# Designing a minibinder against mycofactocin precursor peptide peptidase

The target is mycofactocin precursor peptide peptidase from Actinomycetes.

Target sequence: MNSSYHRRVPVVGELGSATSSQLPSTSPSIVIPLGSTEQHGPHLPLDTDTRIATAVARTVTARLHAEDLPIAQEEWLMAPAIAYGASGEHQRFAGTISIGTEALTMLLVEYGRSAACWARRLVFVNGHGGNVGALTRAVGLLRAEGRDAGWCPCTCPGGDPHAGHTETSVLLHLSPADVRTERWRAGNRAPLPVLLPSMRRGGVAAVSETGVLGDPTTATAAEGRRIFAAMVDDCVRRVARWMPQPDGMLT

Starting binder sequence: GEDPEDLLRELFDEFDDIDYNIYSDDDGNIYIRFYLPGDDDDDDDNPFFRDSDDDFGDDLEYFYLEYSRDEFFNDEGIDYLREFIESLAD

Structure prediction before any mutation:
């Protein structure tokens, strides 16, 4: 007798692959990739943030099932990604589709309200810094309403801000065929706070003709593997600890 | 002290109009979320009826920064942040 039905393990750990009847016998928790569709210079796909958030979320979900932690006794599923975010700072570049912070906030609030009808915990795994305003507002509200929600960044402290060494290395690890290394070149290397006044007035286009903030030409798949592993380890630790700030950021 | 959170709170608290959240993780990395609320008493801020030259929407009002500990202390991170915030608050 295959024991998969008695273990109540969803197909491949993904919500989108389950039927509704596979869920009612549990109160699963969900990991939700949150990305964007936005320019990433001439060498990276428009859905880079969504690809990173999804890969991190998938691996985190698998790690939570594999580890003997109190929170791992819950059933965890990765939800389908939210592939559109708040990317207005990239709007001057073709391919960017920003839904804006206000709309993303309301989407996340209603998403969380609906999921909390049956899910125990919600974890948004965020692949785009521009989404943080919406995340803090929405998850903060969900928590004030008594719903057990939190969010994690796909963090790389010390990394460059956009489409540079960090993200290009991660994509060389995850999807090397989709990185156009023949088109990469360094963009604006100034620290992000230096760029913020000009970006506030004119978006990324005001500080970078190609849209790159950093230097992708130093990227390697090996570095990408290291960065990706660190993102996953960090998110697993935050979820296992489950100490949300009032704005929902897991710590 | 040299507690990065204390230094940042002192910085942000110099400016009455800044909403912020700061967190340091166990590895010493620092996560900063802040914004300057807009000056809107405007009843014209309707997201369904924006002017066509408002390409950026509300996305340039929110800021998120990650610093490694080295960046915070060695790369003048807080000095650049102070300059930016001063440019917002005059």
């Amino acid at each position: 007798m295959n024991s998969s039905y008695h273990r109540r393990v969803p197909v491949v750990g993904e919500l989108g692959s389950a039927t509704s009847s596979q869920l009612p016998s549990t109160s699963p928790s969900i990991v939700i990739p949150l990305g964007s569709t936005e320019q990433h210079g001439p060498h990276l796909p428009l859905d880079t943030d969504t690809r990173i958030a999804t890969a991190v979320a998938r691996t985190v979900t698998a790690r939570l099932h594999a580890e003997d932690l109190p929170i791992a006794q819950e059933e965890w599923l990765m939800a389908p990604a939210i592939a559109y975010g708040a990317s207005g700072e990239h709007q001057r570049f073709a391919g960017t589709i920003s839904i804006g912070t206000e709309a993303l906030t309301m989407l996340l609030v209603e998403y969380g309200r609906s999921a909390a009808c049956w899910a125990r915990r919600l974890v948004f795994v965020n692949g785009h810094g521009g989404n943080v305003g919406a995340l803090t507002r929405a998850v903060g509200l969900l928590r004030a309403e008594g719903r057990d929600a939190g969010w994690c960044p796909c963090t790389c402290p010390g990394g460059d801000p956009h489409a540079g060494h960090t993200e290009t290395s991660v994509l060389l690890h995850l999807s090397p065929a989709d990185v156009r290394t023949e088109r990469w070149r360094a963009g604006n290397r100034a620290p992000l706070p230096v760029l913020l006044p000009s970006m506030r007035r004119g978006g990324v286009a005001a500080v970078s003709e190609t849209g790159v903030l950093g230097d992708p030409t130093t990227a390697t798949a090996a570095e990408g593997r290291r960065i990706f592993a660190a993102m996953v380890d960090d998110c697993v630790r935050r979820v296992a600890r489950w100490m949300p700030q009032p704005d929902g950021m897991l710590t | 002290g040299e507690d990065p959170e204390d230094l940042l709170r002192e910085l942000f608290d110099e400016f009455d109009d800044i909403d912020y959240n700061i967190y340091s993780d166990d590895d010493g990395n620092i996560y900063i979320r802040f914004y300057l609320p807009g000056d809107d008493d405007d009843d014209d801020d309707n997201p369904f009826f924006r002017d066509s030259d408002d390409d950026f929407g509300d996305d340039l009002e929110y800021f998120y920064l990650e610093y490694s500990r080295d960046e915070f202390f060695n790369d003048e991170g807080i000095d650049y942040l102070r300059e930016f915030i001063e440019s917002l608050a005059d």

All structures and binding outcomes here are computed predictions, not laboratory measurements.

## Variant 1: E66→A, E71→D, L88→E

In the binder's third strand, E66 hydrogen-bonds to target T155 and the C156 backbone. E71, in helix 2, bonds to the backbone of target G158, and L88, in helix 3, rests against target R200.

The variant scores far below the starting design, which remains the current lead. E88 gains a salt bridge to target R200, but A66 cannot make the glutamate's hydrogen bonds and the shorter D71 hardly reaches target G158. Those losses probably outweigh the new ion pair.

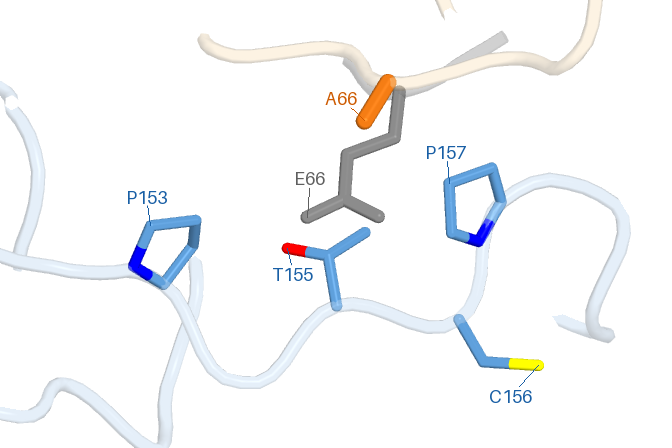
E66→A beside target T155 and C156, with the old side chain gray, the new one orange and target residues blue. Here and below, any dashes link polar atoms that lie close in one sampled model; the text counts only contacts that most of the models share.

## Variant 2: F56→T, L65→W

Binder loop residue F56 has no steady target contact, while L65, in strand 3, lies against target L192 and P193.

By the model, this variant is far less likely to bind. It cannot be placed reliably on the target. Tryptophan may be too bulky for the leucine's site, though the loop substitution could also contribute.

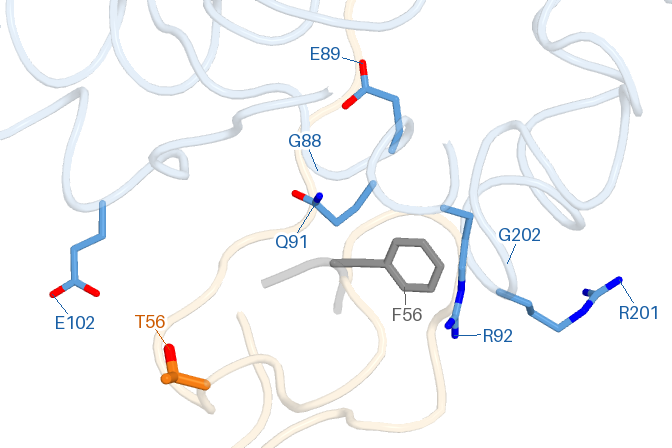
F56→T, overlaid on the earlier design's pose, near target G88, R92 and G202.

## Variant 3: Y23→H, L60→A

Y23, in the binder's first strand, touches target T251. Its loop residue L60 makes no consistent contact.

The modelled interaction gets stronger, and both substitutions pass into the current lead. H23 still touches target T251, adds M249 and hydrogen-bonds to R238; binder Y64 also meets target M249. The compact, polar imidazole seems the likelier cause, although it is not separated from A60, which still lacks a steady partner.

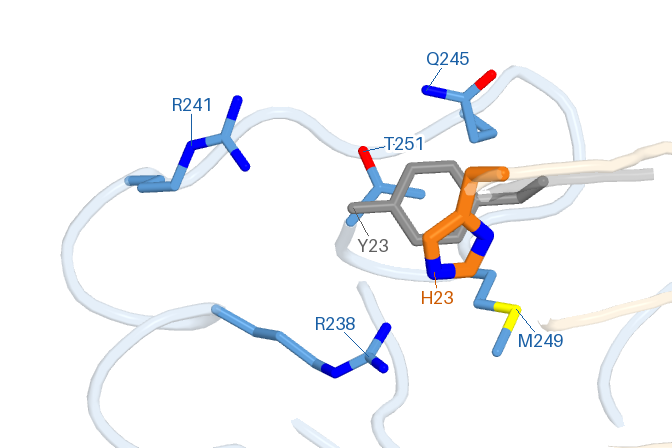
Y23→H with target R238, M249 and T251.

## Variant 4: D58→E, E71→N

Binder D58 sits in a loop against target E102, a like charge, while binder E71 bonds to the target backbone at G158.

This pair is far inferior by the score and is dropped. No trustworthy pose emerges to explain why, but shortening position 71 has again accompanied a large decline, suggesting that reach matters there.

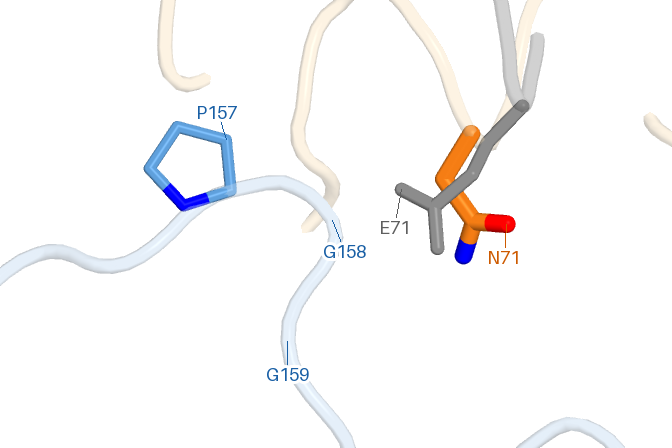
E71→N, overlaid on the earlier design's pose, beside target P157 and G158.

## Variant 5: P37→R, E61→N, F84→A

In the binder's loops, P37 has no steady partner and E61 forms a salt bridge with target R200. F84, in helix 3, covers target P193, L196, P197 and R200.

The variant scores above the current lead and replaces it, carrying all three substitutions forward. R37 stays unengaged, N61 hydrogen-bonds to target R200, and A84 touches only target P193. Binder S87 now meets target P197, while binder L88 gains target L196 and bonds through its backbone to R200. Removing the ring may let helix 3 settle closer, though no substitution is isolated.

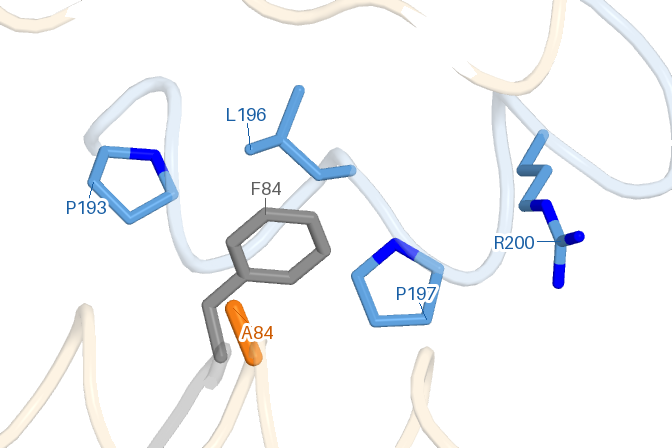
F84→A facing target P193, L196, P197 and R200.

## Variant 6: R33→Y, D55→E, E71→Q

Binder R33, in strand 2, lies along target V132, W151 and M249 and pairs with D247. Binder loop residue D55 pairs with target R92, and E71 bonds to target G158.

The score hardly moves, so the current lead stays. Y33 shifts to target V132, G133 and T136, E55 preserves its salt bridge, and Q71 touches target G158 without the bond. A new salt bridge from binder D25 to target R238 may offset the losses.

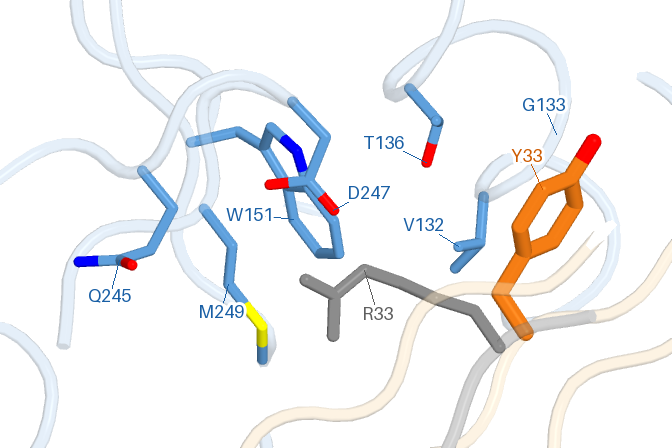
R33→Y among target V132, T136, W151 and D247.

## Variant 7: R33→Y, Y64→F

Binder R33, the partner of target D247, now changes alongside Y64, a strand 3 residue touching target V132 and M249.

The modelled interaction gets weaker, and neither substitution is kept. Y33 contacts target V132 and G133, F64 loses target M249, and binder E66 loses its bond to target C156. Since Y33 was tolerated in variant 6, suspicion falls on the missing hydroxyl at 64, though the accompanying substitutions differ.

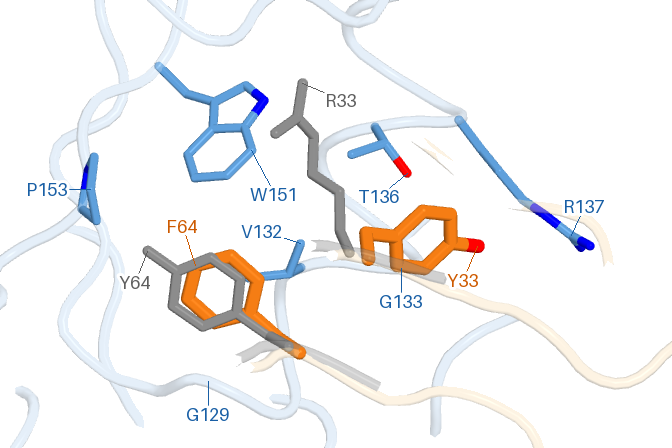
R33→Y and Y64→F near target V132, G133 and W151.

## Variant 8: D55→E, Y62→N

Binder D55 pairs with target R92. Y62, in strand 3, lies across target T101, G133 and R137, hydrogen-bonding to the arginine.

The variant scores about level with the current lead, which stands. E55 retains the salt bridge, whereas N62 only grazes target T101 and G133. The contacts do not clearly explain why losing the ring costs so little.

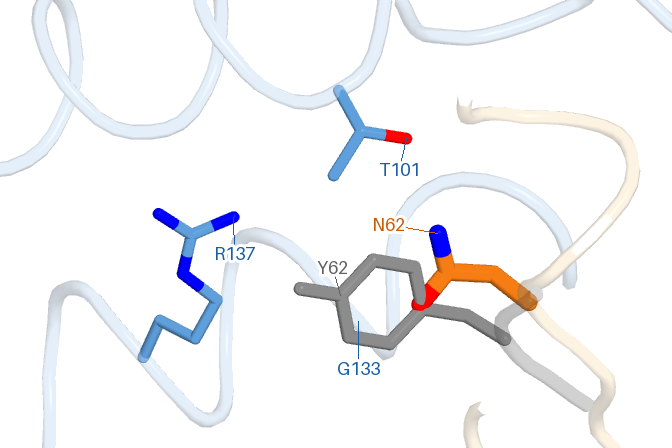
Y62→N with target T101, G133 and R137.

## Variant 9: E2→L, G38→D, E71→Q

Binder loop residues E2 and G38 have no stable contacts; E71 bonds to target G158.

By the model, binding is about as likely as before, and the current lead is retained. L2 and D38 remain unengaged, while Q71 keeps the hydrogen bond. Glutamine matches glutamate's reach, so length appears more important here than charge.

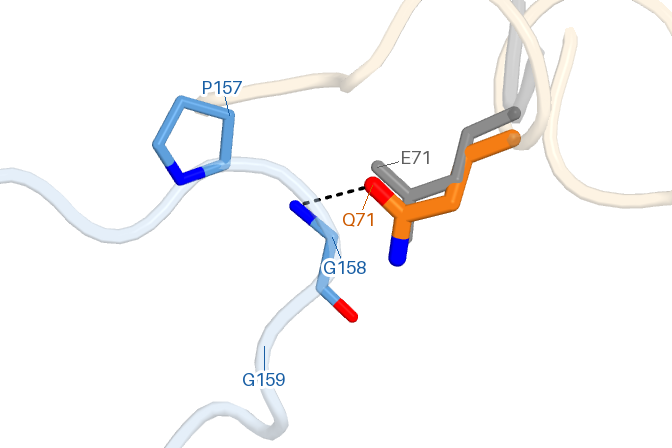
E71→Q beside target P157, G158 and G159.

## Variant 10: G38→D, F56→L

Binder G38 lacks a regular partner, but in the current lead F56 nestles against target G88, R92, G202 and G203.

The modelled interaction is essentially unchanged, and the variant is set aside. D38 finds no partner, and L56 keeps all those contacts except target G88. A smaller hydrophobic side chain apparently suffices.

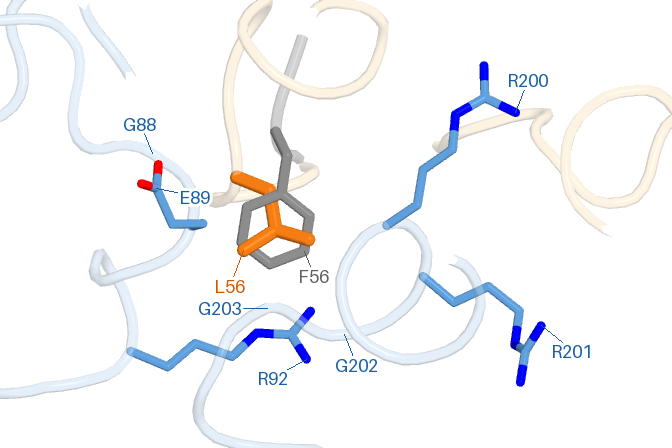
F56→L among target G88, R92, G202 and G203.

## Variant 11: F56→Y, E66→D, Y67→K

Binder F56 occupies the patch around target R92 and G202. In strand 3, E66 bonds to target T155 and C156, and Y67 brushes target P157 and P193.

This combination scores far below the current lead and is discarded. Y56 hydrogen-bonds to target R92 and K67 skims target P157. D66 holds only target T155, and binder E71 loses its bond to target G158. As in variant 1, losing hold of this target backbone is a plausible cause, though any of the three substitutions could contribute.

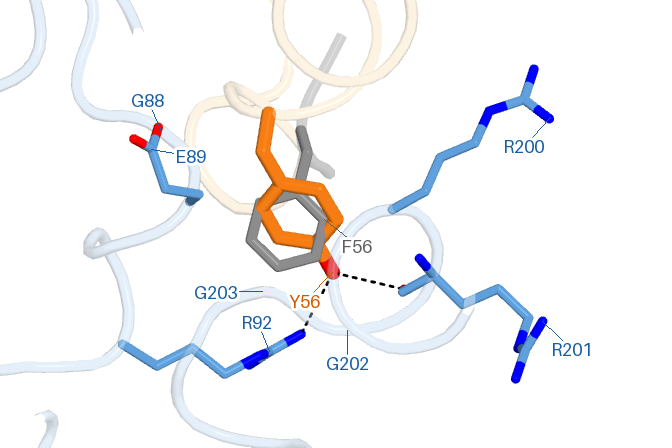
F56→Y near target G88, R92 and G202.

## Variant 12: D55→E, F56→L

Both binder loop residues engage target R92, D55 through charge and F56 through packing.

Little changes in the score, leaving the current lead in place. E55 loses the salt bridge, and L56 lies against target E89, R200 and G203. The loop's hold on target R92 therefore looks dispensable.

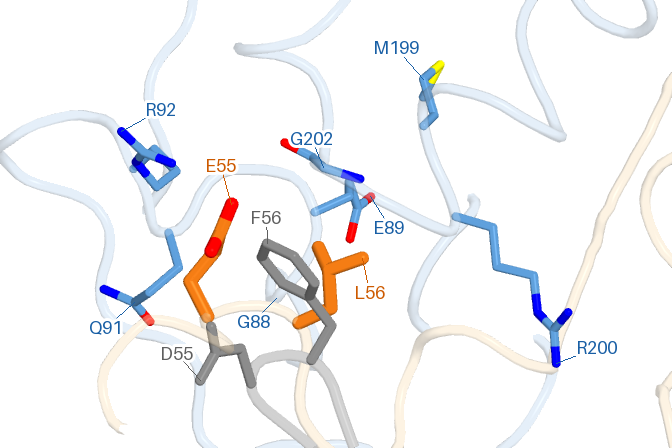
D55→E and F56→L near target E89, R92 and R200.

## Variant 13: R33→Y, S87→E

Binder R33 pairs with target D247, and binder S87, in helix 3, touches target P197.

The variant is neither clearly superior nor inferior by the score and is not adopted. Y33 again meets target V132, G133 and T136, while E87 adds a salt bridge to target R201. The gained and lost ion pairs may cancel, or both may matter little.

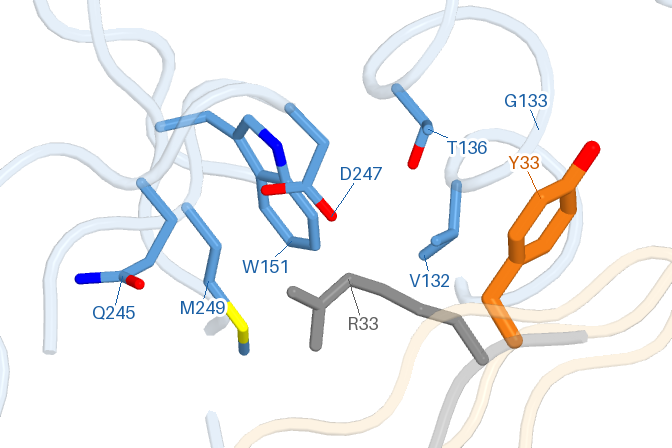
R33→Y with target V132, G133, T136 and D247.

## Variant 14: L36→V, F56→L

L36, in the binder's second strand, leans on target R200; F56 contacts target G88, R92, G202 and G203.

Modelled binding holds roughly steady, and the current lead remains. V36 scarcely reaches target R200, and L56 retains only target G202 and G203, suggesting that the lost packing is peripheral.

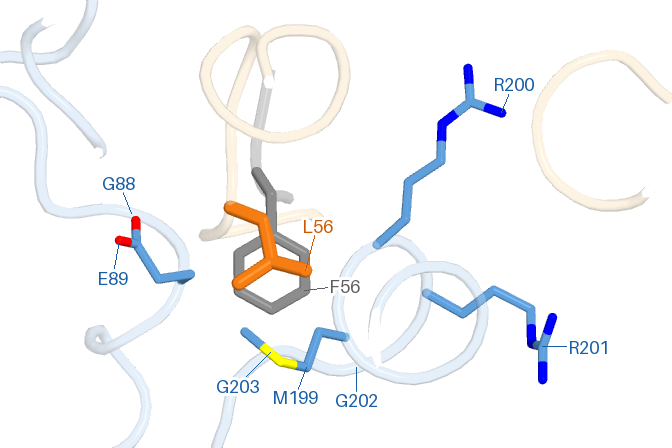
F56→L beside target R200, G202 and G203.

## Variant 15: F48→L, Y62→H

Binder loop residue F48 grazes target M106, while Y62 spans target T101, G133 and R137.

The variant scores about the same as the current lead and does not replace it. L48 has no lasting contact, but H62 reproduces the tyrosine's packing and its bond to target R137, probably because it too offers a polar ring.

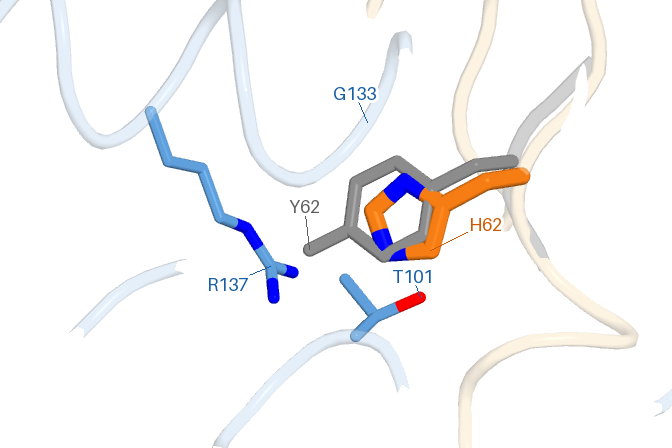
Y62→H against target T101, G133 and R137.

## The final design and what the target wants

The best design overall is variant 5, which carries Y23→H, P37→R, L60→A, E61→N and F84→A. It scores above the starting design, and its interface is confidently predicted.

Final binder sequence: GEDPEDLLRELFDEFDDIDYNIHSDDDGNIYIRFYLRGDDDDDDDNPFFRDSDDDFGDDANYFYLEYSRDEFFNDEGIDYLREAIESLAD

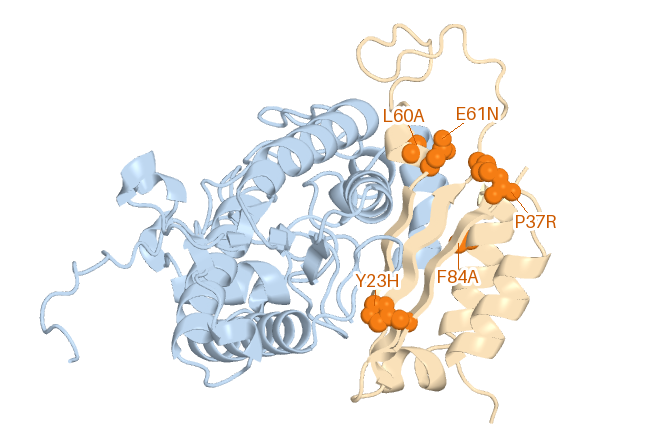
The final complex, with the target pale blue, the binder pale orange and side chains that differ from the start as orange spheres.

The predictions favor long polar side chains reaching the target's T155–G158 loop: glutamate at binder position 66, and glutamate or glutamine at 71. They also favor keeping binder Y64 against target V132 and M249, and L65 against target L192 and P193. The gains accompany histidine at 23, beside target R238, and alanine at 84 with asparagine at 61, along the target's P193–R200 stretch.

Binder positions 33, 55 and 62 appear permissive, position 56 accepts leucine, and extra salt bridges bring no evident predicted benefit. The model argues against shortening 66 or 71, removing the hydroxyl at 64, or combining tryptophan at 65 with threonine at 56. Because every variant combines substitutions, each preference for a single position remains an inference.